The target was the minichromosome maintenance protein MCM C-terminal domain-containing protein of the archaeon Saccharolobus solfataricus, possibly just one domain of it. The binder was a nanobody, numbered here sequentially along its chain.

Target sequence: MTLFGNFYAVRKLDFEIALRETIGEGKKIMLEEFNHFLSNKENKQLYCNIMNVLKLASKWKDIKNGVEIRMGKVDDKVFSNALQNLVNFNFVSKVDDEYKIVDLMLKEIDFNKC

Starting nanobody: QVQLVESGGGLVQAGDSLRLSCAASGRSFSSSEFGWFRQAPGKERERVASIDGDGSYTDYADSVKGRFTISRDNAKRTLYLQMNTLKPEDTAVYYCAALEPGSSSYWGQGTQVTVSS

The predicted pose of the binder on its target:
């Protein structure tokens, strides 16, 4: 293996480490903003389960079904209010009856630790 | 088109163990989320256990916590429910359910578990 090949591989690894650290800090900031939003909510797990399910589903019924697979039955009004709160605080957008996480860094967060 | 097929149910005695399987067809098994549900006669269906795509999230109903374990084998495309220390109150039809990426949820046809005292 040539010295040039080893140098090139080291430079690529340094870039990948720096990129991962930048993404990690962005995710930390987004999680801190989300946790601040949650600070006055009673059902924090519901919000976190909605965020994780939004990675798989986008329509109201499909999101609710996914949340109920994760945590059991949730009242329709309780679910709708939580989803609307996420929209009102700009964590989630609604376009043409589809809900989506607004920010790509936010979408990369694992909300299982809520 | 995705199908879920439960198996492993039967008649057992209180205190026994039983392992349920759910064979899944479909392209997205490893990225799908799953749950086990049960429905006893005259009761509403209830969630029993849940697992996410990589297994890092699991959750259990309080009534089964510590006795039941959900697991998945992505290579075999199979979901499991290990049920230990069975009680007559666990008597129900057990269903597996899935949320596949980009899809609505779907359900198996169920397997009967009967626990005699």
């Amino acid at each position: 293996m040539t010295l040039f090949g080893n140098f090139y591989a080291v430079r690529k690894l340094d870039f990948e480490i720096a990129l991962r650290e930048t993404i990690g800090e962005g995710k930390k900031i987004m999680l801190e903003e989300f946790n601040h939003f949650l600070s006055n909510k009673e059902n924090k797990q519901l919000y976190c389960n909605i965020m994780n399910v939004l990675k798989l589903a986008s329509k109201w019924k499909d999101i609710k079904n996914g949340v109920e697979i994760r945590m059991g039955k949730v009242d329709d009004k309780v679910f709708s209010n939580a989803l609307q709160n996420l929209v009102n605080f700009n964590f989630v957008s609604k376009v043409d009856d589809e809900y989506k996480i607004v920010d790509l860094m936010l979408k990369e967060i694992d909300f299982n630790k809520c | 088109q995705v199908q879920l097929v439960e198996s492993g149910g039967g008649l057992v005695q209180a205190g026994d163990s039983l392992r349920l399987s759910c064979a899944a067809s479909g392209r997205s098994f490893s990225s799908s989320e799953f749950g086990w549900f049960r429905q006893a006669p005259g009761k509403e269906r209830e969630r029993v256990a849940s697992i996410d795509g990589d297994g890092s999230y699991t959750d259990y109903a309080d009534s089964v916590k510590g006795r039941f374990t959900i697991s998945r084998d992505n290579a075999k495309r199979t979901l499991y429910l290990q049920m230990n220390t069975l009680k007559p109150e666990d008597t129900a039809v057990y269903y597996c359910a899935a949320l596949e990426p980009g899809s609505s949820s779907y359900w198996g046809q169920g397997t009967q578990v009967t626990v005699s005292s």

The site combined helical target residues, notably L56, N65, G66 and I69 through M71, with the loop residues G72, K73 and N112. All structures and changes in binding came from computational prediction, and none was measured.

## Candidate 1: L99→V

The nanobody's L99, in CDR3, rested against target L56 and G66. Between the running best and the L99→V variant, the better predicted binder was the running best. Valine touched G66 and I69 but lost L56, suggesting that leucine's extra reach mattered.

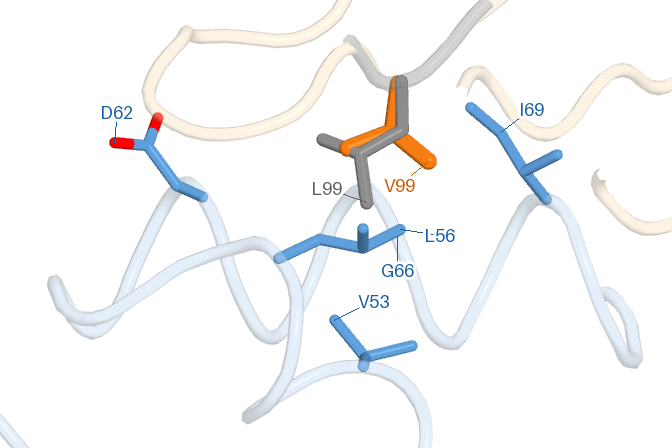
L99→V near target L56, G66 and I69, with the old side chain gray, the new one orange and target residues blue. Each close-up shows one of several predicted models, with close polar atoms joined by dashes; some don't hold up in repeat predictions, and the text doesn't count them.

## Candidate 2: G35→D

The binder's G35, in CDR1, only grazed target I69. In the modelled complex, G35→D bound far less favorably than the running best. No reliable binding pose emerged, perhaps because a carboxylate was costly to bury beside hydrophobic I69.

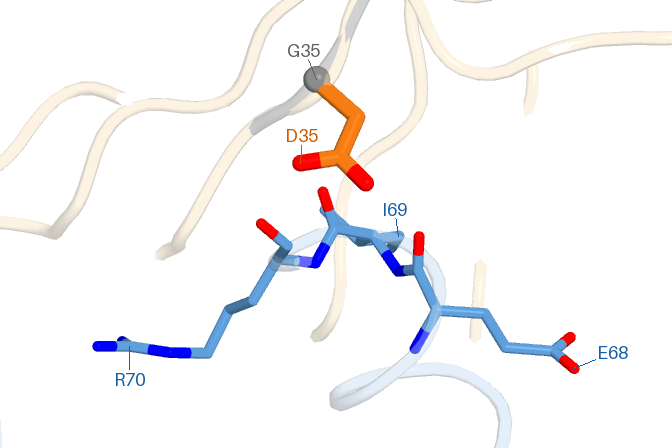
G35→D, overlaid on the earlier pose, with target E68, I69 and R70.

## Candidate 3: G35→L

G35→L put a hydrophobic side chain on the same glycine next to target I69. It greatly weakened predicted binding. Again the complex could not be modelled with confidence. Since leucine suits isoleucine chemically, lack of room seemed a likelier problem than charge alone.

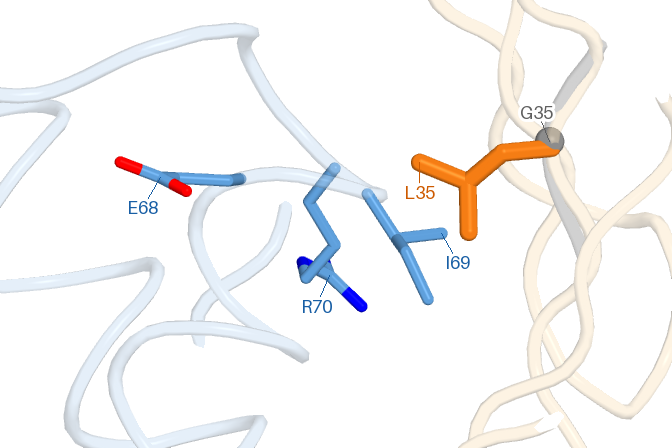
G35→L, overlaid on the earlier pose, beside target I69 and its neighbors.

## Candidate 4: D52→L

In CDR2, D52 hydrogen-bonded to target N112. According to the predictions, D52→L appeared to compromise binding. Leucine lay against target R70 but could not bond to N112, and the binder's R47 and S50 lost hydrogen bonds to the backbone of M71 and R70, respectively. A few added packing contacts apparently did not repay these polar losses.

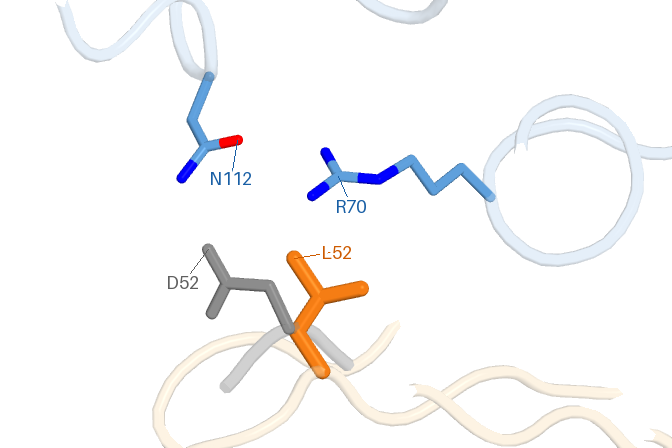
D52→L with target R70 and N112.

## Candidate 5: G102→I

G102, in CDR3, made a backbone-to-backbone hydrogen bond with target L56. Swapping in isoleucine left the nanobody a much weaker predicted binder. The bond survived, so the contacts did not explain the drop. A side chain branching so close to the backbone may have strained the loop.

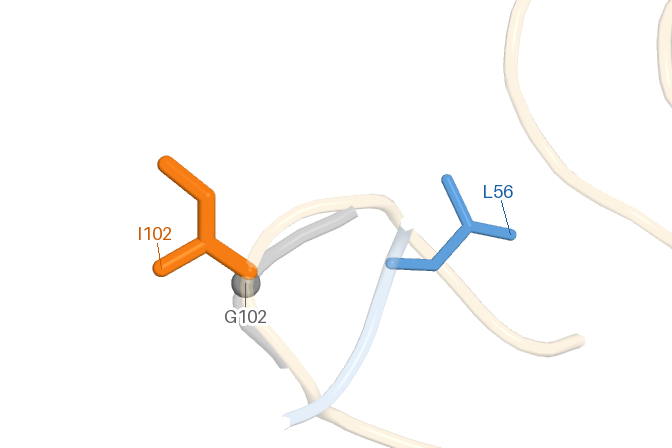
G102→I with target L56.

## Candidate 6: G102→P/S103→T

G102→P/S103→T changed both the glycine bonded to target L56 and its CDR3 neighbor, which brushed L56 and D62. Of the variant and the running best, the running best was predicted to bind far better. The variant had no dependable pose. Proline lacks an amide hydrogen and restricts the backbone, a plausible cause, though its effect could not be separated from threonine's.

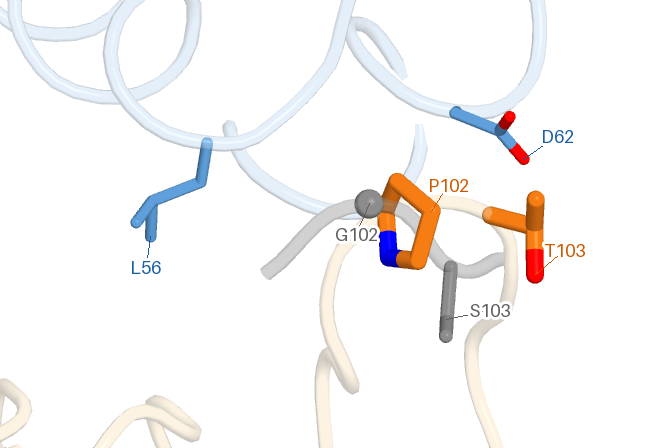
G102→P/S103→T with target L56 and D62.

## Candidate 7: G35→K

G35→K placed a long, positively charged side chain where glycine had skimmed target I69. In the computed complex, the variant bound much less favorably than the running best. Its placement on the target was uncertain. Acidic, hydrophobic and basic replacements had now fared alike, pointing to a need for a tiny residue.

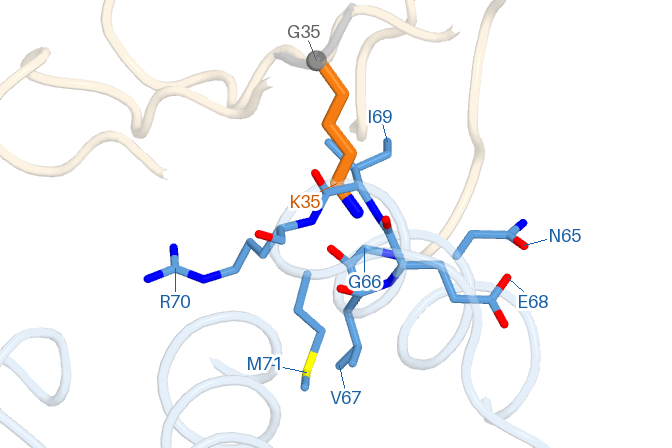
G35→K, overlaid on the earlier pose, with target N65 through M71.

## Candidate 8: Y57→W

Y57, in CDR2, lay against target R70 and N112 and hydrogen-bonded to the R70 backbone. Y57→W improved predicted binding and became the running best. Tryptophan kept both packing contacts without the hydrogen bond. The binder's R47 gained contact with R70 but lost its bond to M71, and S56 lost its bond to N112. The broader ring probably covered the arginine better, outweighing those losses.

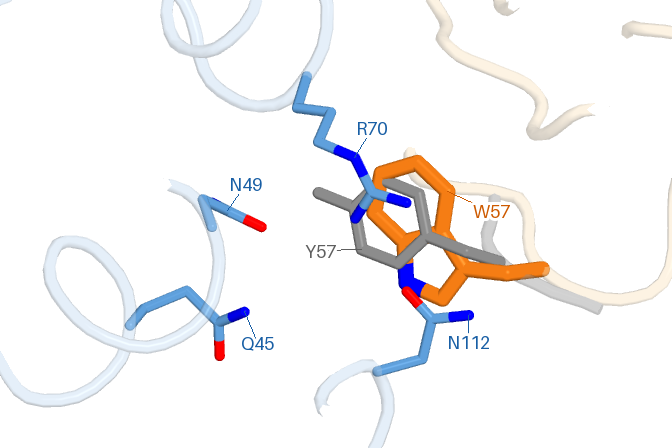
Y57→W with target Q45, N49, R70 and N112.

## Candidate 9: F34→I/S105→G

F34, in CDR1, had marginal contact with target I69, while S105, in CDR3, hydrogen-bonded to N65. In the predictions, F34→I/S105→G appeared to impair binding. Isoleucine stayed marginal, and glycine scarcely reached N65. Losing the serine's bond may have hurt, but so might disturbing the nanobody's core, into which position 34 usually points.

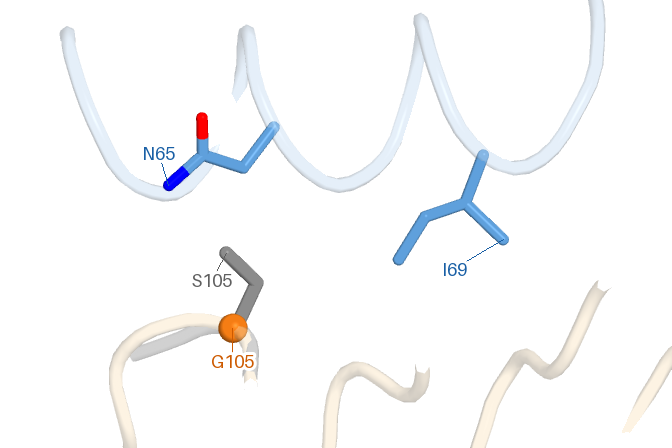
S105→G with target N65 and I69.

## Candidate 10: D54→S/S104→G

D54, in CDR2, had no lasting target contact, and S104, in CDR3, hydrogen-bonded to target D62 in the running best. Introducing D54→S/S104→G made the nanobody a stronger predicted binder, and both mutations were carried forward. S54 still had no steady partner, and G104 only brushed D62, so the contacts offered no explanation. Removing a charge or freeing the loop might have helped, but neither mutation was tested alone.

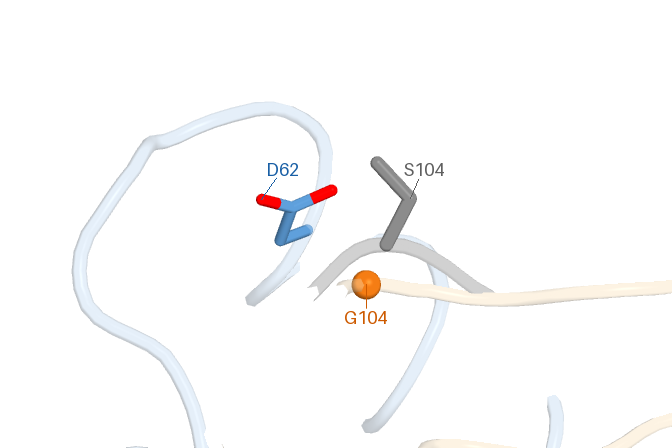
S104→G with target D62.

## Candidate 11: G35→S/A98→G

G35 and the CDR3 residue A98 each lightly touched target I69. Of the running best and G35→S/A98→G, the better predicted binder by far was the running best. Serine packed against I69 and bonded to its backbone, while G98 remained peripheral. However, the binder's R47, S50 and S105 lost contacts with G72, R70 and N65, respectively. Even serine may have crowded the interface, although A98→G could have contributed.

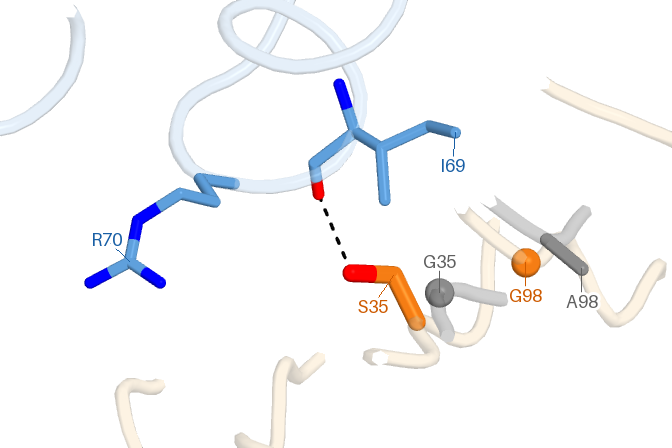
G35→S/A98→G with target I69 and R70.

## Candidate 12: G102→F

G102→F added an aromatic ring to the residue whose backbone bonded to target L56. In the modelled complex, it bound about as favorably as the running best and was not kept. Phenylalanine preserved the bond and lay across target K55, L56 and A57. Bulk alone therefore seemed an unlikely explanation for isoleucine's result, although that had been obtained in an earlier design.

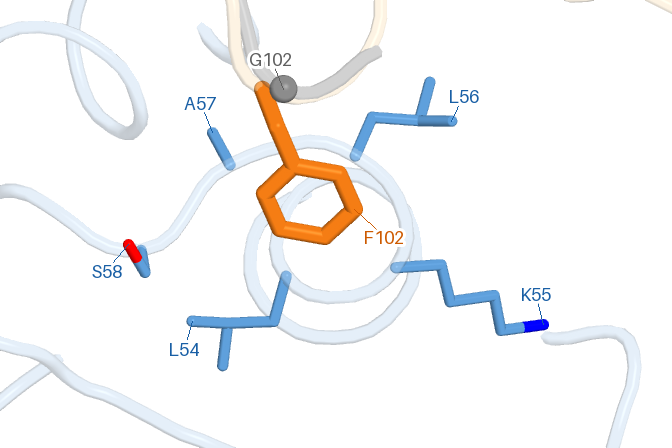
G102→F with target L54 through S58.

## Candidate 13: A98→S

A98→S added a hydroxyl to the alanine at the fringe of target I69. It had essentially no effect on predicted binding, and alanine stayed. Serine touched I69 just as lightly, suggesting that either small residue fitted.

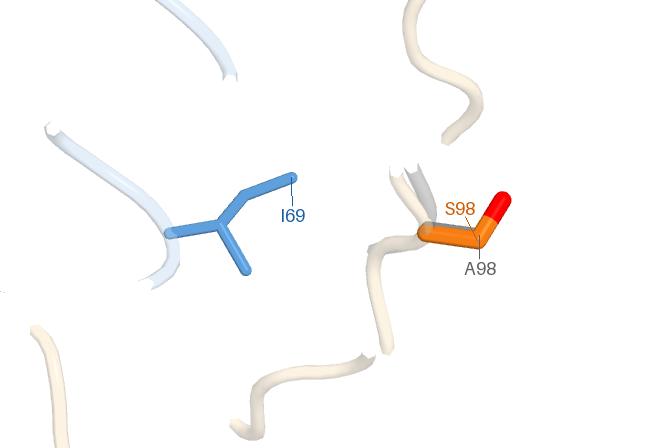
A98→S with target I69.

## Candidate 14: G102→Y

G102→Y returned to the glycine bonded to the target's L56 backbone. By the predictions, the mutation appeared neutral, and the running best stood. Tyrosine reproduced phenylalanine's contacts and added a hydrogen bond to the K55 backbone. These gains may have merely offset the loss of glycine's conformational freedom.

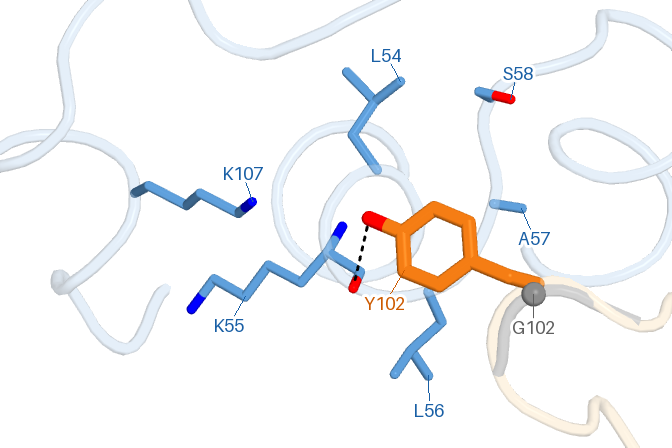
G102→Y with target L54 through S58 and K107.

## Candidate 15: W57→I

The binder's W57 covered target R70 and N112. Substituting isoleucine left a weaker predicted binder. I57 lost R70 and hardly met N112, while the binder's S50 lost both hydrogen bonds to the target backbone, despite some new CDR3 contacts with D62. Alongside tyrosine and tryptophan, this suggested that R70 favored a broad aromatic face over hydrophobicity alone.

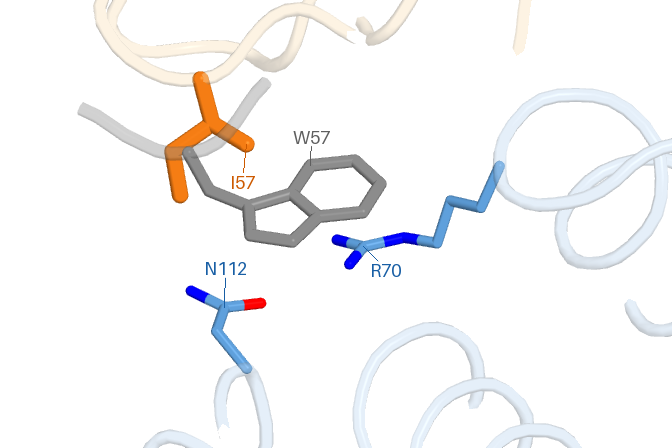
W57→I with target R70 and N112.

## Candidate 16: G35→W/A98→Y

G35→W/A98→Y put large rings on two small residues bordering target I69. Of the two designs, the running best was the far better predicted binder. No trustworthy pose was found for the variant. Crowding was likely, as with other replacements of G35, but tyrosine's share remained unknown.

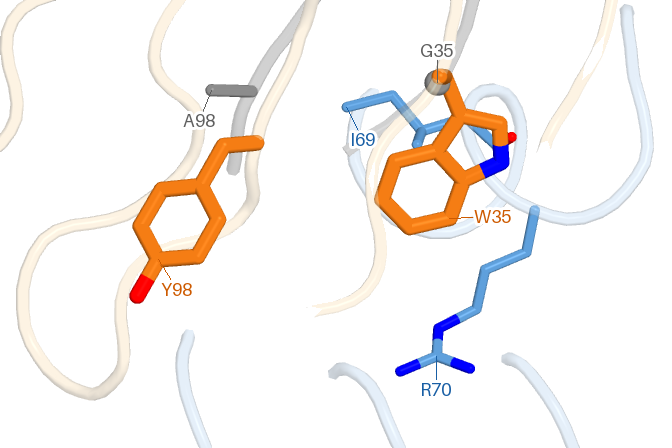
G35→W/A98→Y with target I69 and R70.

## Candidate 17: S50→N

S50, in CDR2, hydrogen-bonded to the backbone of target I69 and R70 and nestled against R70. In the computed complex, S50→N bound less favorably than the running best. Asparagine touched I69 but made neither bond, and the binder's D52 lost its bond to N112. The longer amide probably could not reproduce the short hydroxyl's geometry.

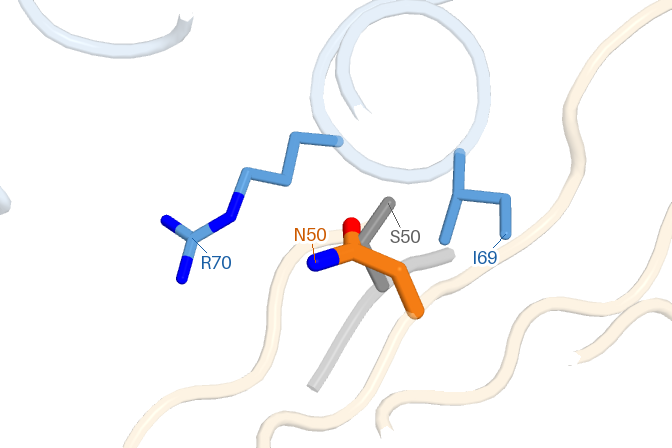
S50→N with target I69 and R70.

## Candidate 18: E33→W/S50→P

E33, in CDR1, touched target L56 and formed a salt bridge with R70, while S50 bonded to the I69 and R70 backbone. E33→W/S50→P sharply weakened predicted binding. Tryptophan contacted target N52, V53, L56 and R70, and proline touched R70, but the salt bridge and serine's bonds vanished. The binder's E44 also lost its salt bridge to K73, and D52 its bond to N112. Added packing apparently could not replace this polar network, though neither mutation could be blamed alone.

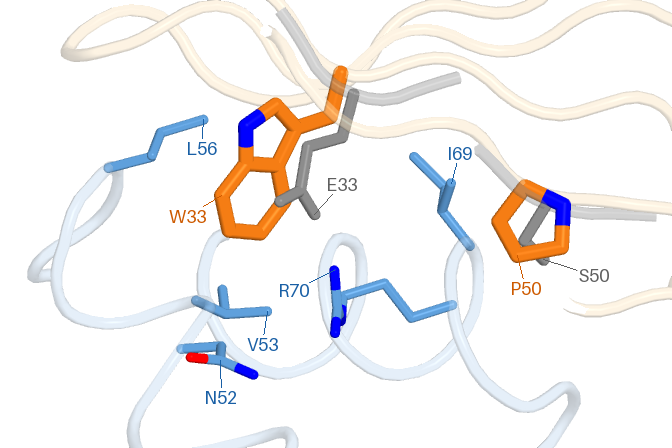
E33→W/S50→P with target N52, V53, L56, I69 and R70.

## What the target wanted

The best design overall was candidate 10, carrying D54→S/Y57→W/S104→G. It had a confidently modelled interface and was predicted to bind far better than the start.

Final nanobody: QVQLVESGGGLVQAGDSLRLSCAASGRSFSSSEFGWFRQAPGKERERVASIDGSGSWTDYADSVKGRFTISRDNAKRTLYLQMNTLKPEDTAVYYCAALEPGSGSYWGQGTQVTVSS

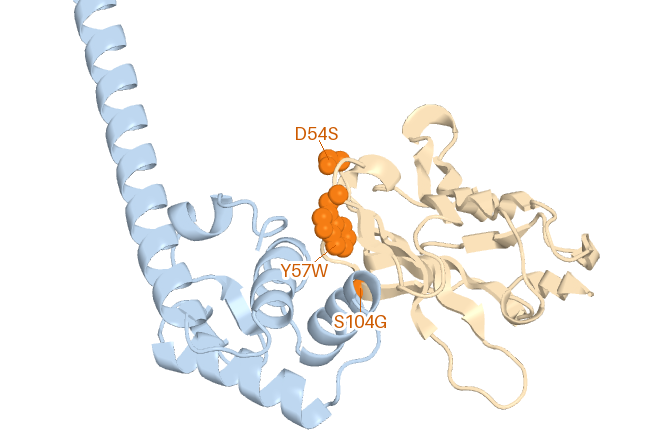
The whole final complex, with the target pale blue, the binder pale orange and side chains that differ from the start as orange spheres.

The predictions favored a binder that surrounded target R70, with a broad aromatic at 57, a short hydroxyl at 50 for the target backbone, and glutamate at 33, though that was never changed alone. Aspartate was preferred to leucine at 52, facing target N112. In CDR3, leucine at 99 reached target L56 and G66, G102 bonded to the L56 backbone, and S105 bonded to N65. S54 and G104 were favored as a pair.

Other binder residues supported the interface but were never varied: F37 and A97 against target I69, P101 against L56, E44 paired with K73, and R47 along R70 through G72.

The predictions argued against replacing G35, putting isoleucine or probably proline at 102, and trading the polar contacts at 50 and 52 for packing. Aromatics at 102 and serine at 98 were tolerated, but brought no predicted gain.